# Designing a minibinder for a Rhodospirillales glycosyltransferase 2-like protein

The target is a glycosyltransferase 2-like domain-containing protein from Rhodospirillales.

Target sequence: MADRPLVSIITPSWGREAFLPLCHARVLSQTVPDVEWLVFDDSPRPSAYLQPLAGPRLKYFYAPRRYAIGEKRNILAEHARGEIIVHFDDDDFYAPHYVERLLGWLEEGHDAVTLSGWFLHSAVHGTFGYWDTARGGSHHRWGRTTRSYVEAPETPPSDDNVLGYGFSYAYRRSVWEAVRFPPVNACEDAPFMKAARERFRVAAFPDAEGLCLHTLHARSTSLCLPQYELPPLLLERLFGPEITAYTGGGVGQT

Starting binder sequence: MLTFEEAQEKFNEETFLELEEKWRKSGGTKKSYKEFLREAIIELMELDKEWMKKYGKKYQEEE

Structure prediction before any mutation:
Amino acid sequence: MADRPLVSIITPSWGREAFLPLCHARVLSQTVPDVEWLVFDDSPRPSAYLQPLAGPRLKYFYAPRRYAIGEKRNILAEHARGEIIVHFDDDDFYAPHYVERLLGWLEEGHDAVTLSGWFLHSAVHGTFGYWDTARGGSHHRWGRTTRSYVEAPETPPSDDNVLGYGFSYAYRRSVWEAVRFPPVNACEDAPFMKAARERFRVAAFPDAEGLCLHTLHARSTSLCLPQYELPPLLLERLFGPEITAYTGGGVGQT
Amino acid sequence: MLTFEEAQEKFNEETFLELEEKWRKSGGTKKSYKEFLREAIIELMELDKEWMKKYGKKYQEEE
């Protein structure tokens, strides 16, 4: 009989030492009790926070050279012992019922799931919004230094957008055993899920309840195209007071 | 004087606070706060869309 965890939460990390205690708190907050956390850290120095905490339920891997994100995900999945693999990005907020909800979707007859729409916050702009990747058309544009609105005609949704955001993946280990992540830094997520969909049941669901907050910081490189901006005061309403550790330094602070 | 973005944010915040006060005055008996919040967010999403169509500048271009 296995003492093995049902769920393996995997987190690739580089240069995010300040977020690792926050991410750890999100792992510990999950209502699903049978979890392990695996972190692959290729930062210039090992984590002073995680290194002394390593143990049976927290596996900390350190390498003194850079790896592609897909390489890190494959290394983490290989060492995962759980029946289900769940992705936590180190700088995103995951609500206590997040893993439980995604497990619920898997139990509905799916082998891999992801969010098709999610809440996001930019510390650069101090903005809160919702990105619905199942829709095209007009959207806000949160660039590195500029913030604008693009009026565009409705377009069909793209599989690359709907399936391409790995911060919210959850899948049965058998999916990863059959399909691996490309060993590259960009565009590794959508190909994984698209290949998985050829032989497994893959589904995407909108976050309608505040499961996750995807965060953007000054060191983030991603362009964001949310269809909707929302008042930042909703952050605490949706996610509770712990969200302020993630949104600190934004316009909505204090 | 408020920028366009500051005016939009203020309007959306005031709209939400009005909805929340109305829910509170109903005593919360018709729906839970969680249900209220979900519905309010949908309404605010529609208001953002309408605001941007009505007041947004056409000349802000995508790269």

Every structure and binding effect described here is predicted by computation, not measured.

## Contacts on both binder helices

In what direction would Y33->D + K49->Q move predicted binding? On the binder's second helix, Y33 hydrogen-bonds to target R237, and K49 sits near the like charge of target R135. Downward, so the starting design remains the template, the best binder so far. D33 forms a salt bridge with R237 and Q49 rests on target Y228, but binder F16 loses R237 and binder K34 loses its salt bridge to target E209. Those losses may outweigh the gains.

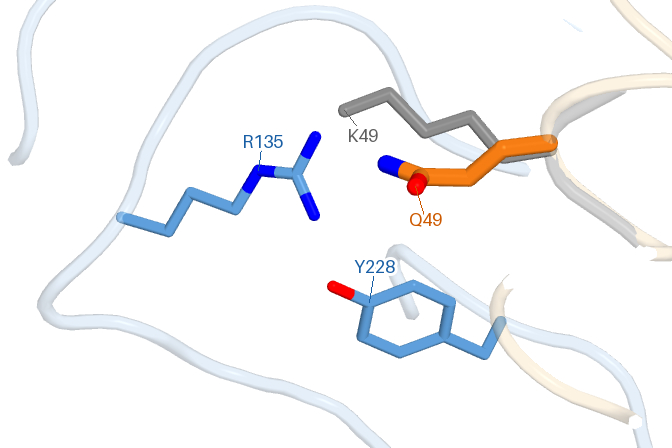
K49->Q beside target R135 and Y228, with the old side chain gray, the new one orange and target residues blue. Only one of the repeated predictions is pictured each time, with dashes for its possible hydrogen bonds; the text goes by what most predictions agree on, which may be fewer bonds.

What consequence does E9->Q + N12->L have? On the first helix, E9 lies against target P232 and N12 against target P231. Predicted binding becomes stronger, and this candidate becomes the template. Q9 hydrogen-bonds to target E229, L12 keeps the P231 contact, and binder Y59 reaches target Y149. A neutral amide plausibly suits an acidic neighbor, and leucine a nonpolar proline ring, though their contributions cannot be separated.

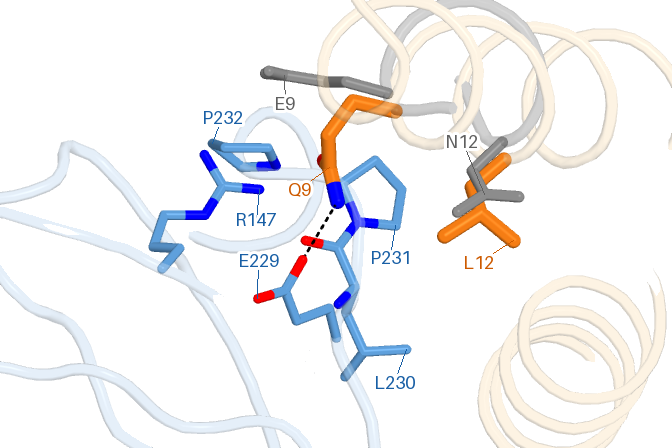
E9->Q + N12->L with target R147 and E229 through P232.

## The middle and end of the second helix

Would M45->H + D48->H outcompete the template? M45 nestles against target Y130, Y228 and L230, while D48 hydrogen-bonds to target H140 and the backbone of target E229. No, it is predicted to lose by a wide margin. H45 keeps only Y228, and H48 touches E229 without either hydrogen bond. Two rings a helical turn apart may be unable to settle into place together.

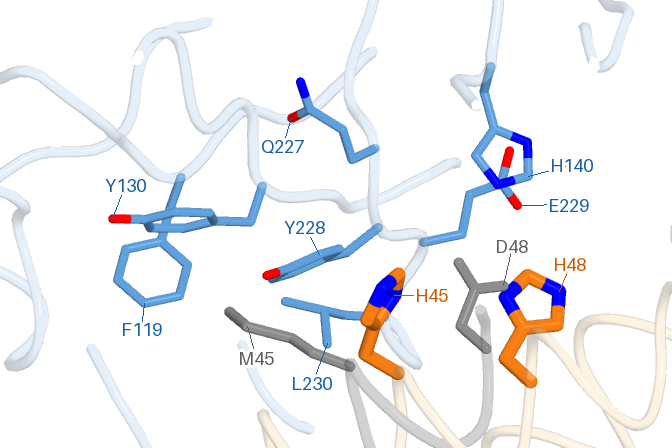
M45->H + D48->H amid target Y130, H140 and Q227 through L230.

Does E46->R + D48->L make the binder stick better? E46 only grazes target R135 and Y228, whereas D48 makes those hydrogen bonds to target H140 and E229. No, predicted binding is worse. R46 finds no steady partner, and L48 leans on Y228 and E229. Leucine's side chain cannot hydrogen-bond, a likely cost, although the arginine may also contribute.

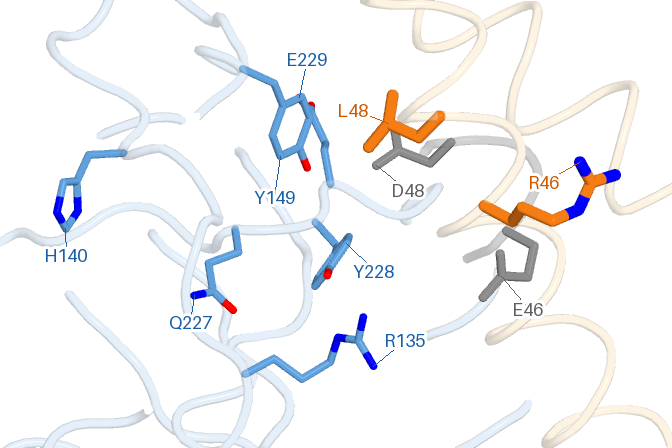
E46->R + D48->L near target R135, H140, Y228 and E229.

If the binder carried M45->H + Q60->N, would binding get stronger? M45 covers target Y130, Y228 and L230, and Q60 brushes target Y149 through E151. No, modelled binding stays about the same, and the template stands. With D48 in place, H45 keeps methionine's partners, while N60 hydrogen-bonds to the Y149 backbone. Histidine at 45 therefore seems tolerable in this setting.

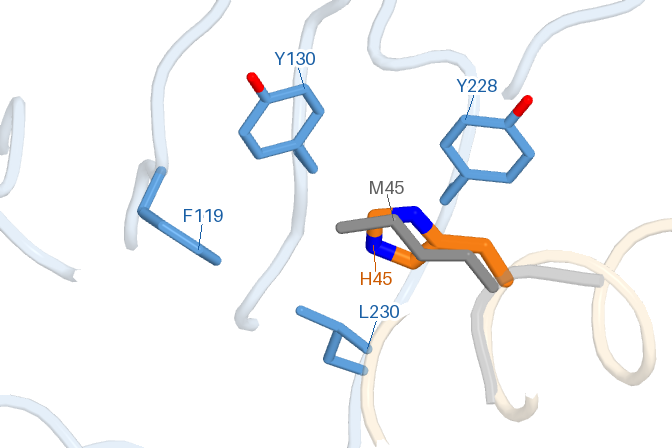
M45->H beside target F119, Y130, Y228 and L230.

Which way would D48->H + E63->Q move binding? D48 bridges target H140 and E229, and E63, the binder's last residue, skims target S148. Neither way; the prediction stays put. With M45 present, H48 preserves both hydrogen bonds, and Q63 touches S148 and bonds to the backbone of target Y149. The earlier double-histidine loss thus probably arose from the combination.

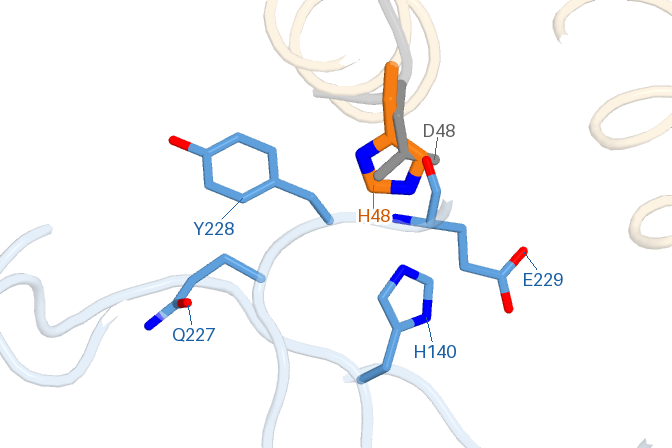
D48->H with target H140 and Q227 through E229.

## Around the target's Y228 to L233 stretch

What does Q9->E + E20->A do to binding? Q9 hydrogen-bonds to target E229, and E20, farther along the first helix, forms a salt bridge with target R237. Binding is predicted to weaken. E9 returns to target P232, A20 has no lasting contact, and binder L17 slips off target L233. Both polar links are gone, and either loss could be responsible.

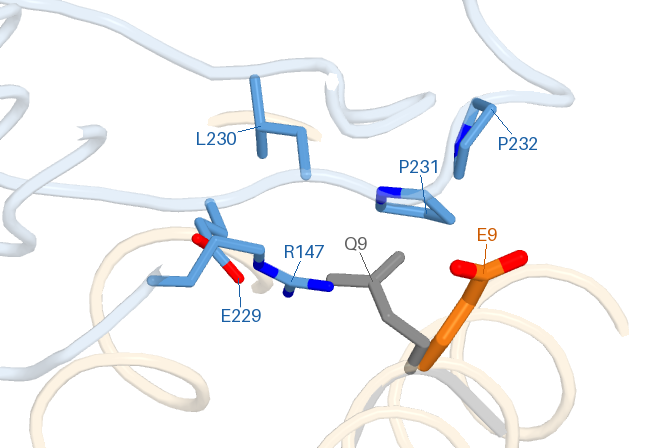
Q9->E near target R147 and E229 through P232.

Would D48->E + Q60->P beat the template? D48 links target H140 to the E229 backbone, and Q60 only skirts target Y149 through E151. Plausibly not; they look evenly matched in the prediction. E48 keeps both hydrogen bonds despite lying near the negative charge of E229, and P60 makes no steady contact. Position 48 appears to accept different shapes provided those bonds survive.

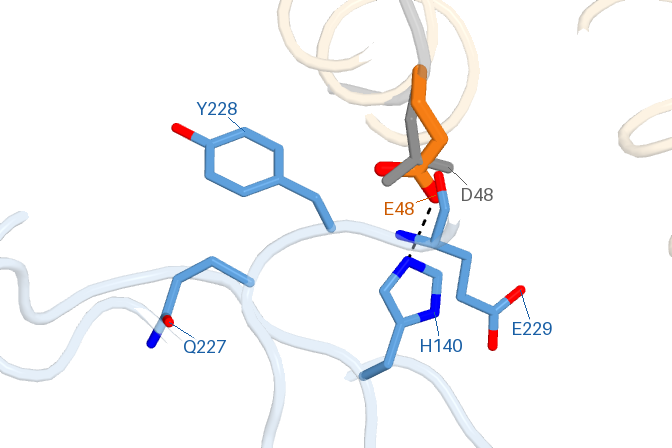
D48->E with target H140 and Q227 through E229.

Does Q8->N + M45->W improve the binder's hold? Q8 lightly touches target H140, R147 and E229, while M45 fills the patch at target Y130, Y228 and L230. No, the computed hold is weaker. N8 just grazes E229 and W45 keeps methionine's partners, but binder K49 loses Y228 and binder Y59 leaves target S148 and Y149. The bulky ring may displace the helix, though the shorter residue 8 could matter too.

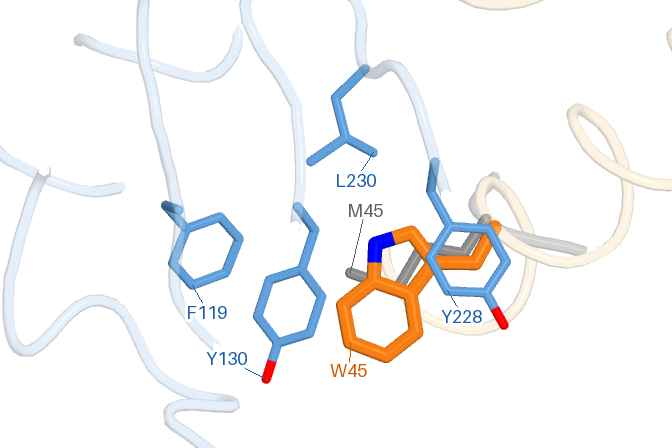
M45->W against target F119, Y130, Y228 and L230.

With Q8->E + E13->D, would binding get stronger? Q8 hovers near target H140, R147 and E229, and E13 rests on target L233. No, it is expected to weaken instead. E8 gains a hydrogen bond to H140 but brings a negative charge up against E229, while D13 still touches L233. Repulsion may outweigh the new bond, and aspartate's poorer fit to helices could add to the cost.

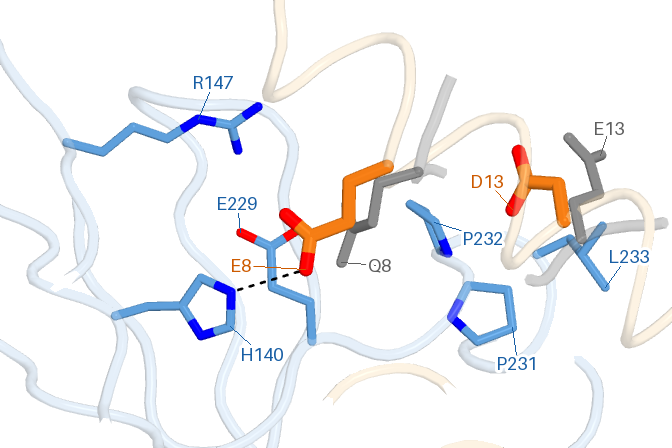
Q8->E + E13->D with target H140, R147, E229 and P231 through L233.

In what direction would E5->Q + M45->I shift binding? E5 lies against target R147, and M45 spans target Y130, Y228 and L230. Downward, by the prediction. Q5 still touches R147 but has no charge to attract it, and I45 retains only Y228. Branched isoleucine may lack the reach this patch requires, though neither mutation is tested alone.

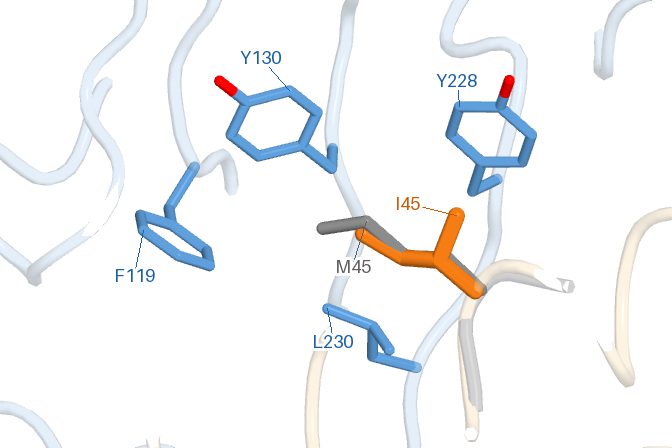
M45->I beside target F119, Y130, Y228 and L230.

## Around the target's R237

What follows from Y33->W + L37->Y? Y33 hydrogen-bonds to target R237, and L37 sits against both R237 and target L238. Modelled binding becomes weaker. W33 hardly reaches R237, and Y37 keeps R237 but loses L238. The larger rings seem to give up a hydrogen bond and a nonpolar contact for nothing in return.

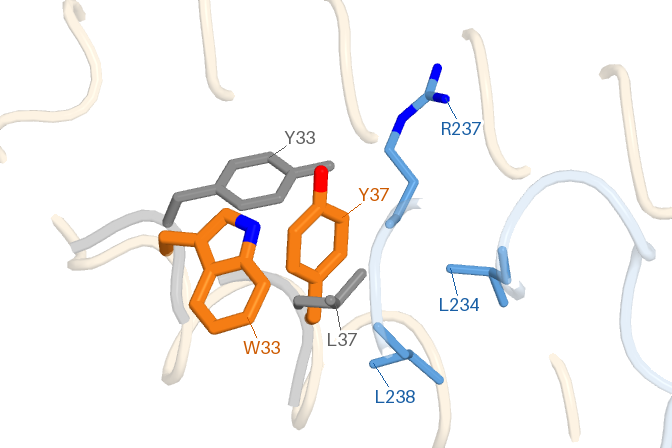
Y33->W + L37->Y near target L234, R237 and L238.

Would E20->A + L44->F outcompete the template? E20 pairs with target R237, and L44, on the second helix, rests on target P231. No, it is predicted to lose heavily. F44 adds a contact with target L234, but A20 abandons the salt bridge and binder L17 again leaves target L233. The drop exceeds that of the other E20->A candidate, hinting that phenylalanine also crowds the interface.

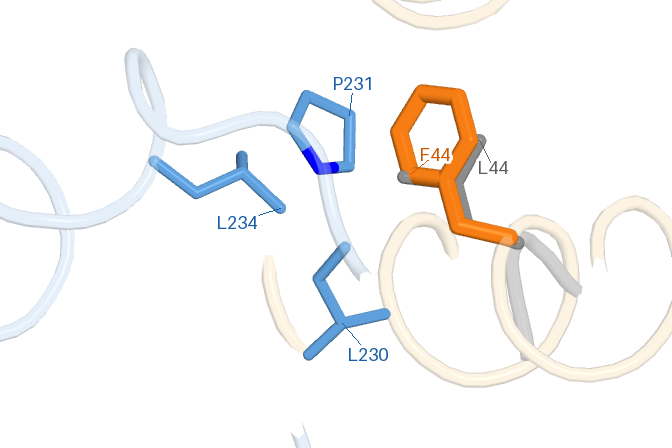
L44->F with target L230, P231 and L234.

Does E20->R + M45->L make the binder stick better? E20 offsets the charge of target R237, and M45 contacts target Y130, Y228 and L230. No, predicted binding is far worse. L45 keeps the same partners, whereas R20 sets one positive charge beside another and binder L17 loses target L233. The charge reversal is the likelier cause, in line with the other losses involving position 20.

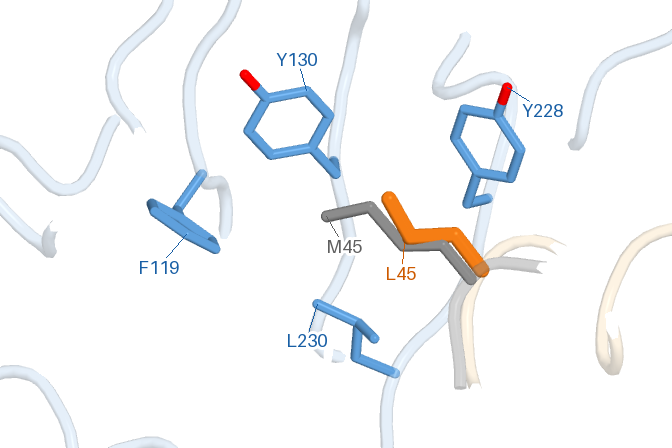
M45->L against target F119, Y130, Y228 and L230.

## The target's S148 and Y149, and the central contacts

If the binder carried D48->H + Q60->N, would it bind more strongly? D48 hydrogen-bonds to target H140 and E229, and Q60 makes only glancing contact with target Y149 through E151. No, computed binding stays about the same. H48 again keeps both bonds, N60 bonds to the Y149 backbone, and binder E5 forms a salt bridge with target R147. Binder K49 loses target Y228, which may offset the additions.

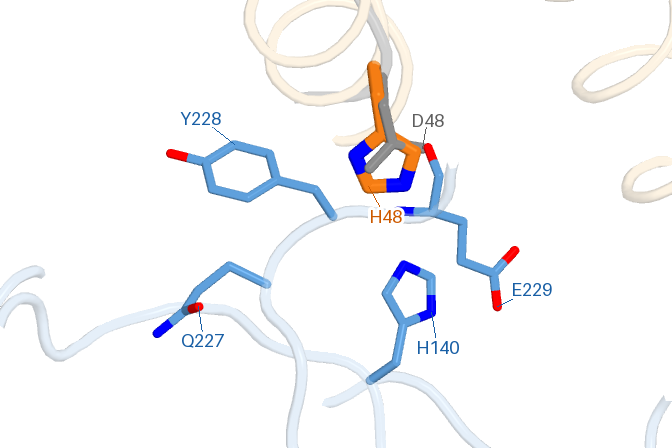
D48->H beside target H140, Q227, Y228 and E229.

Where would S32->T + Q60->N move binding? S32, in the loop between the helices, has no steady target contact, and Q60 brushes target Y149 through E151. Nowhere; predicted binding stays put. T32 also finds no partner, and N60 repeats its bond to the Y149 backbone. That bond apparently adds little by itself.

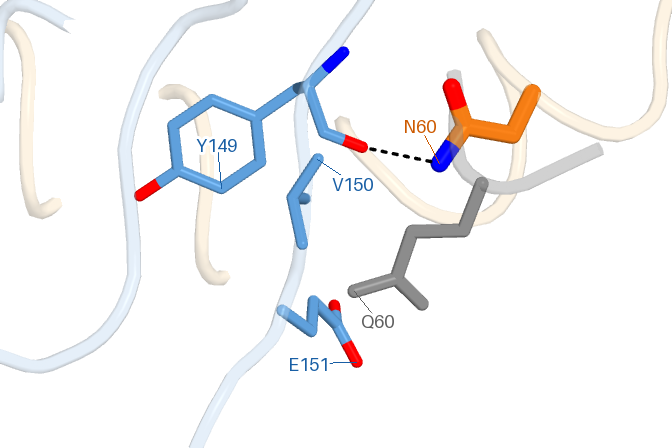
Q60->N with target Y149, V150 and E151.

What consequence does E13->A + L37->F have? E13 leans on target L233, and L37 on target R237 and L238. Essentially none; modelled binding is unchanged. A13 keeps only faint contact, and F37 holds leucine's partners and adds target L234, while binder I41 loses L238. Gains and losses may cancel. Unlike tyrosine, phenylalanine retains L238, perhaps because it has no hydroxyl to accommodate.

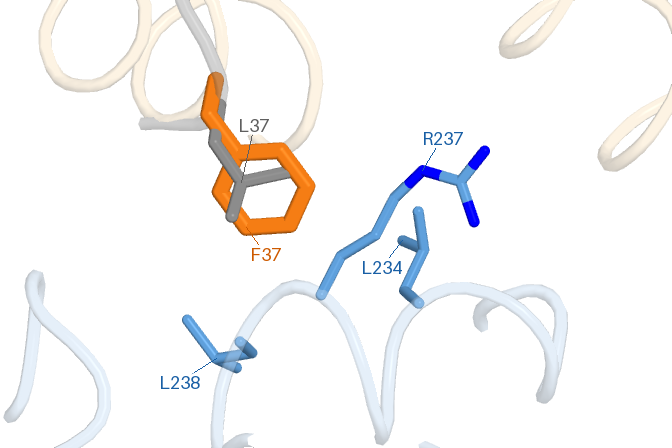
L37->F against target L234, R237 and L238.

Would Q60->N + E63->Q outcompete the template? Q60 grazes target Y149 through E151, and E63 grazes target S148. Yes, it is predicted to, and both mutations are kept. N60 rests on S148 and hydrogen-bonds to the Y149 backbone, Q63 lies against target R147, and binder E5 forms a salt bridge with R147. Neither mutation brings a gain in its other pairings, so together they may seat the binder's end better on this strand, though the contacts do not fully explain the difference.

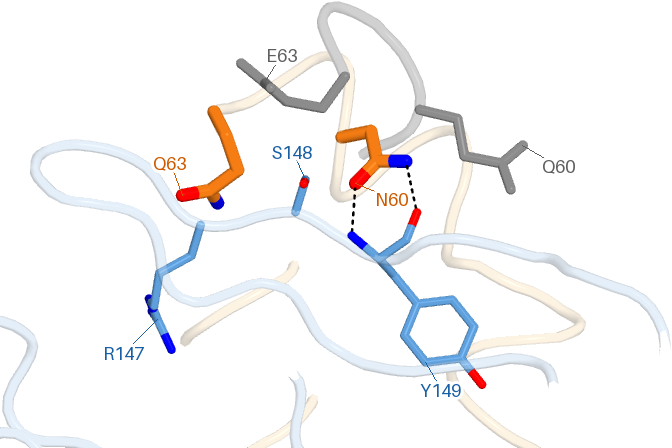
Q60->N + E63->Q with target R147, S148 and Y149, the old binder laid onto the new pose.

## What the target wants from a binder

The best design carries E9->Q + N12->L + Q60->N + E63->Q and is predicted to bind better than the starting design. In its confidently modelled interface, binder Q8 rather than Q9 makes the first helix's hydrogen bond to target E229.

Final binder sequence: MLTFEEAQQKFLEETFLELEEKWRKSGGTKKSYKEFLREAIIELMELDKEWMKKYGKKYNEEQ

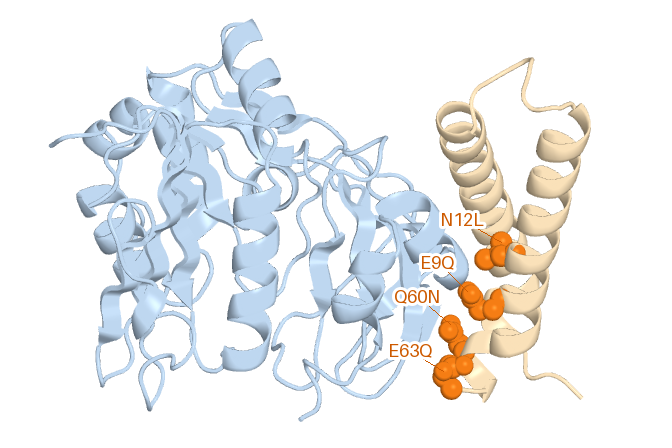
The whole final complex, with the target pale blue, the binder pale orange and side chains that differ from the start as orange spheres.

The predictions favor a nonpolar core. Binder L12 and L44 cover target P231, binder F16 and L17 cover target L233, and binder L37 and I41 meet target L238, with I41 also reaching target F119 and L230. Binder M52 rests on target H140 and Y149. Flexible methionine at 45 suits target Y130, Y228 and L230, while candidates with tryptophan, isoleucine or leucine there lose ground, always alongside another mutation. Extra bulk at 37 or 44 brings no predicted gain.

Around that core, the predictions favor an acid at 20 and tyrosine at 33 for target R237, and a hydrogen-bonding side chain at 48 for target H140. Aspartate, glutamate and histidine all serve at 48, but histidines at both 45 and 48 are best avoided, as is a positive charge at 20. Neutral amides appear preferable to acids at 8 and 9, near target E229. Finally, the target's R147 to Y149 strand is best met by glutamate at 5, with asparagine at 60 and glutamine at 63 together.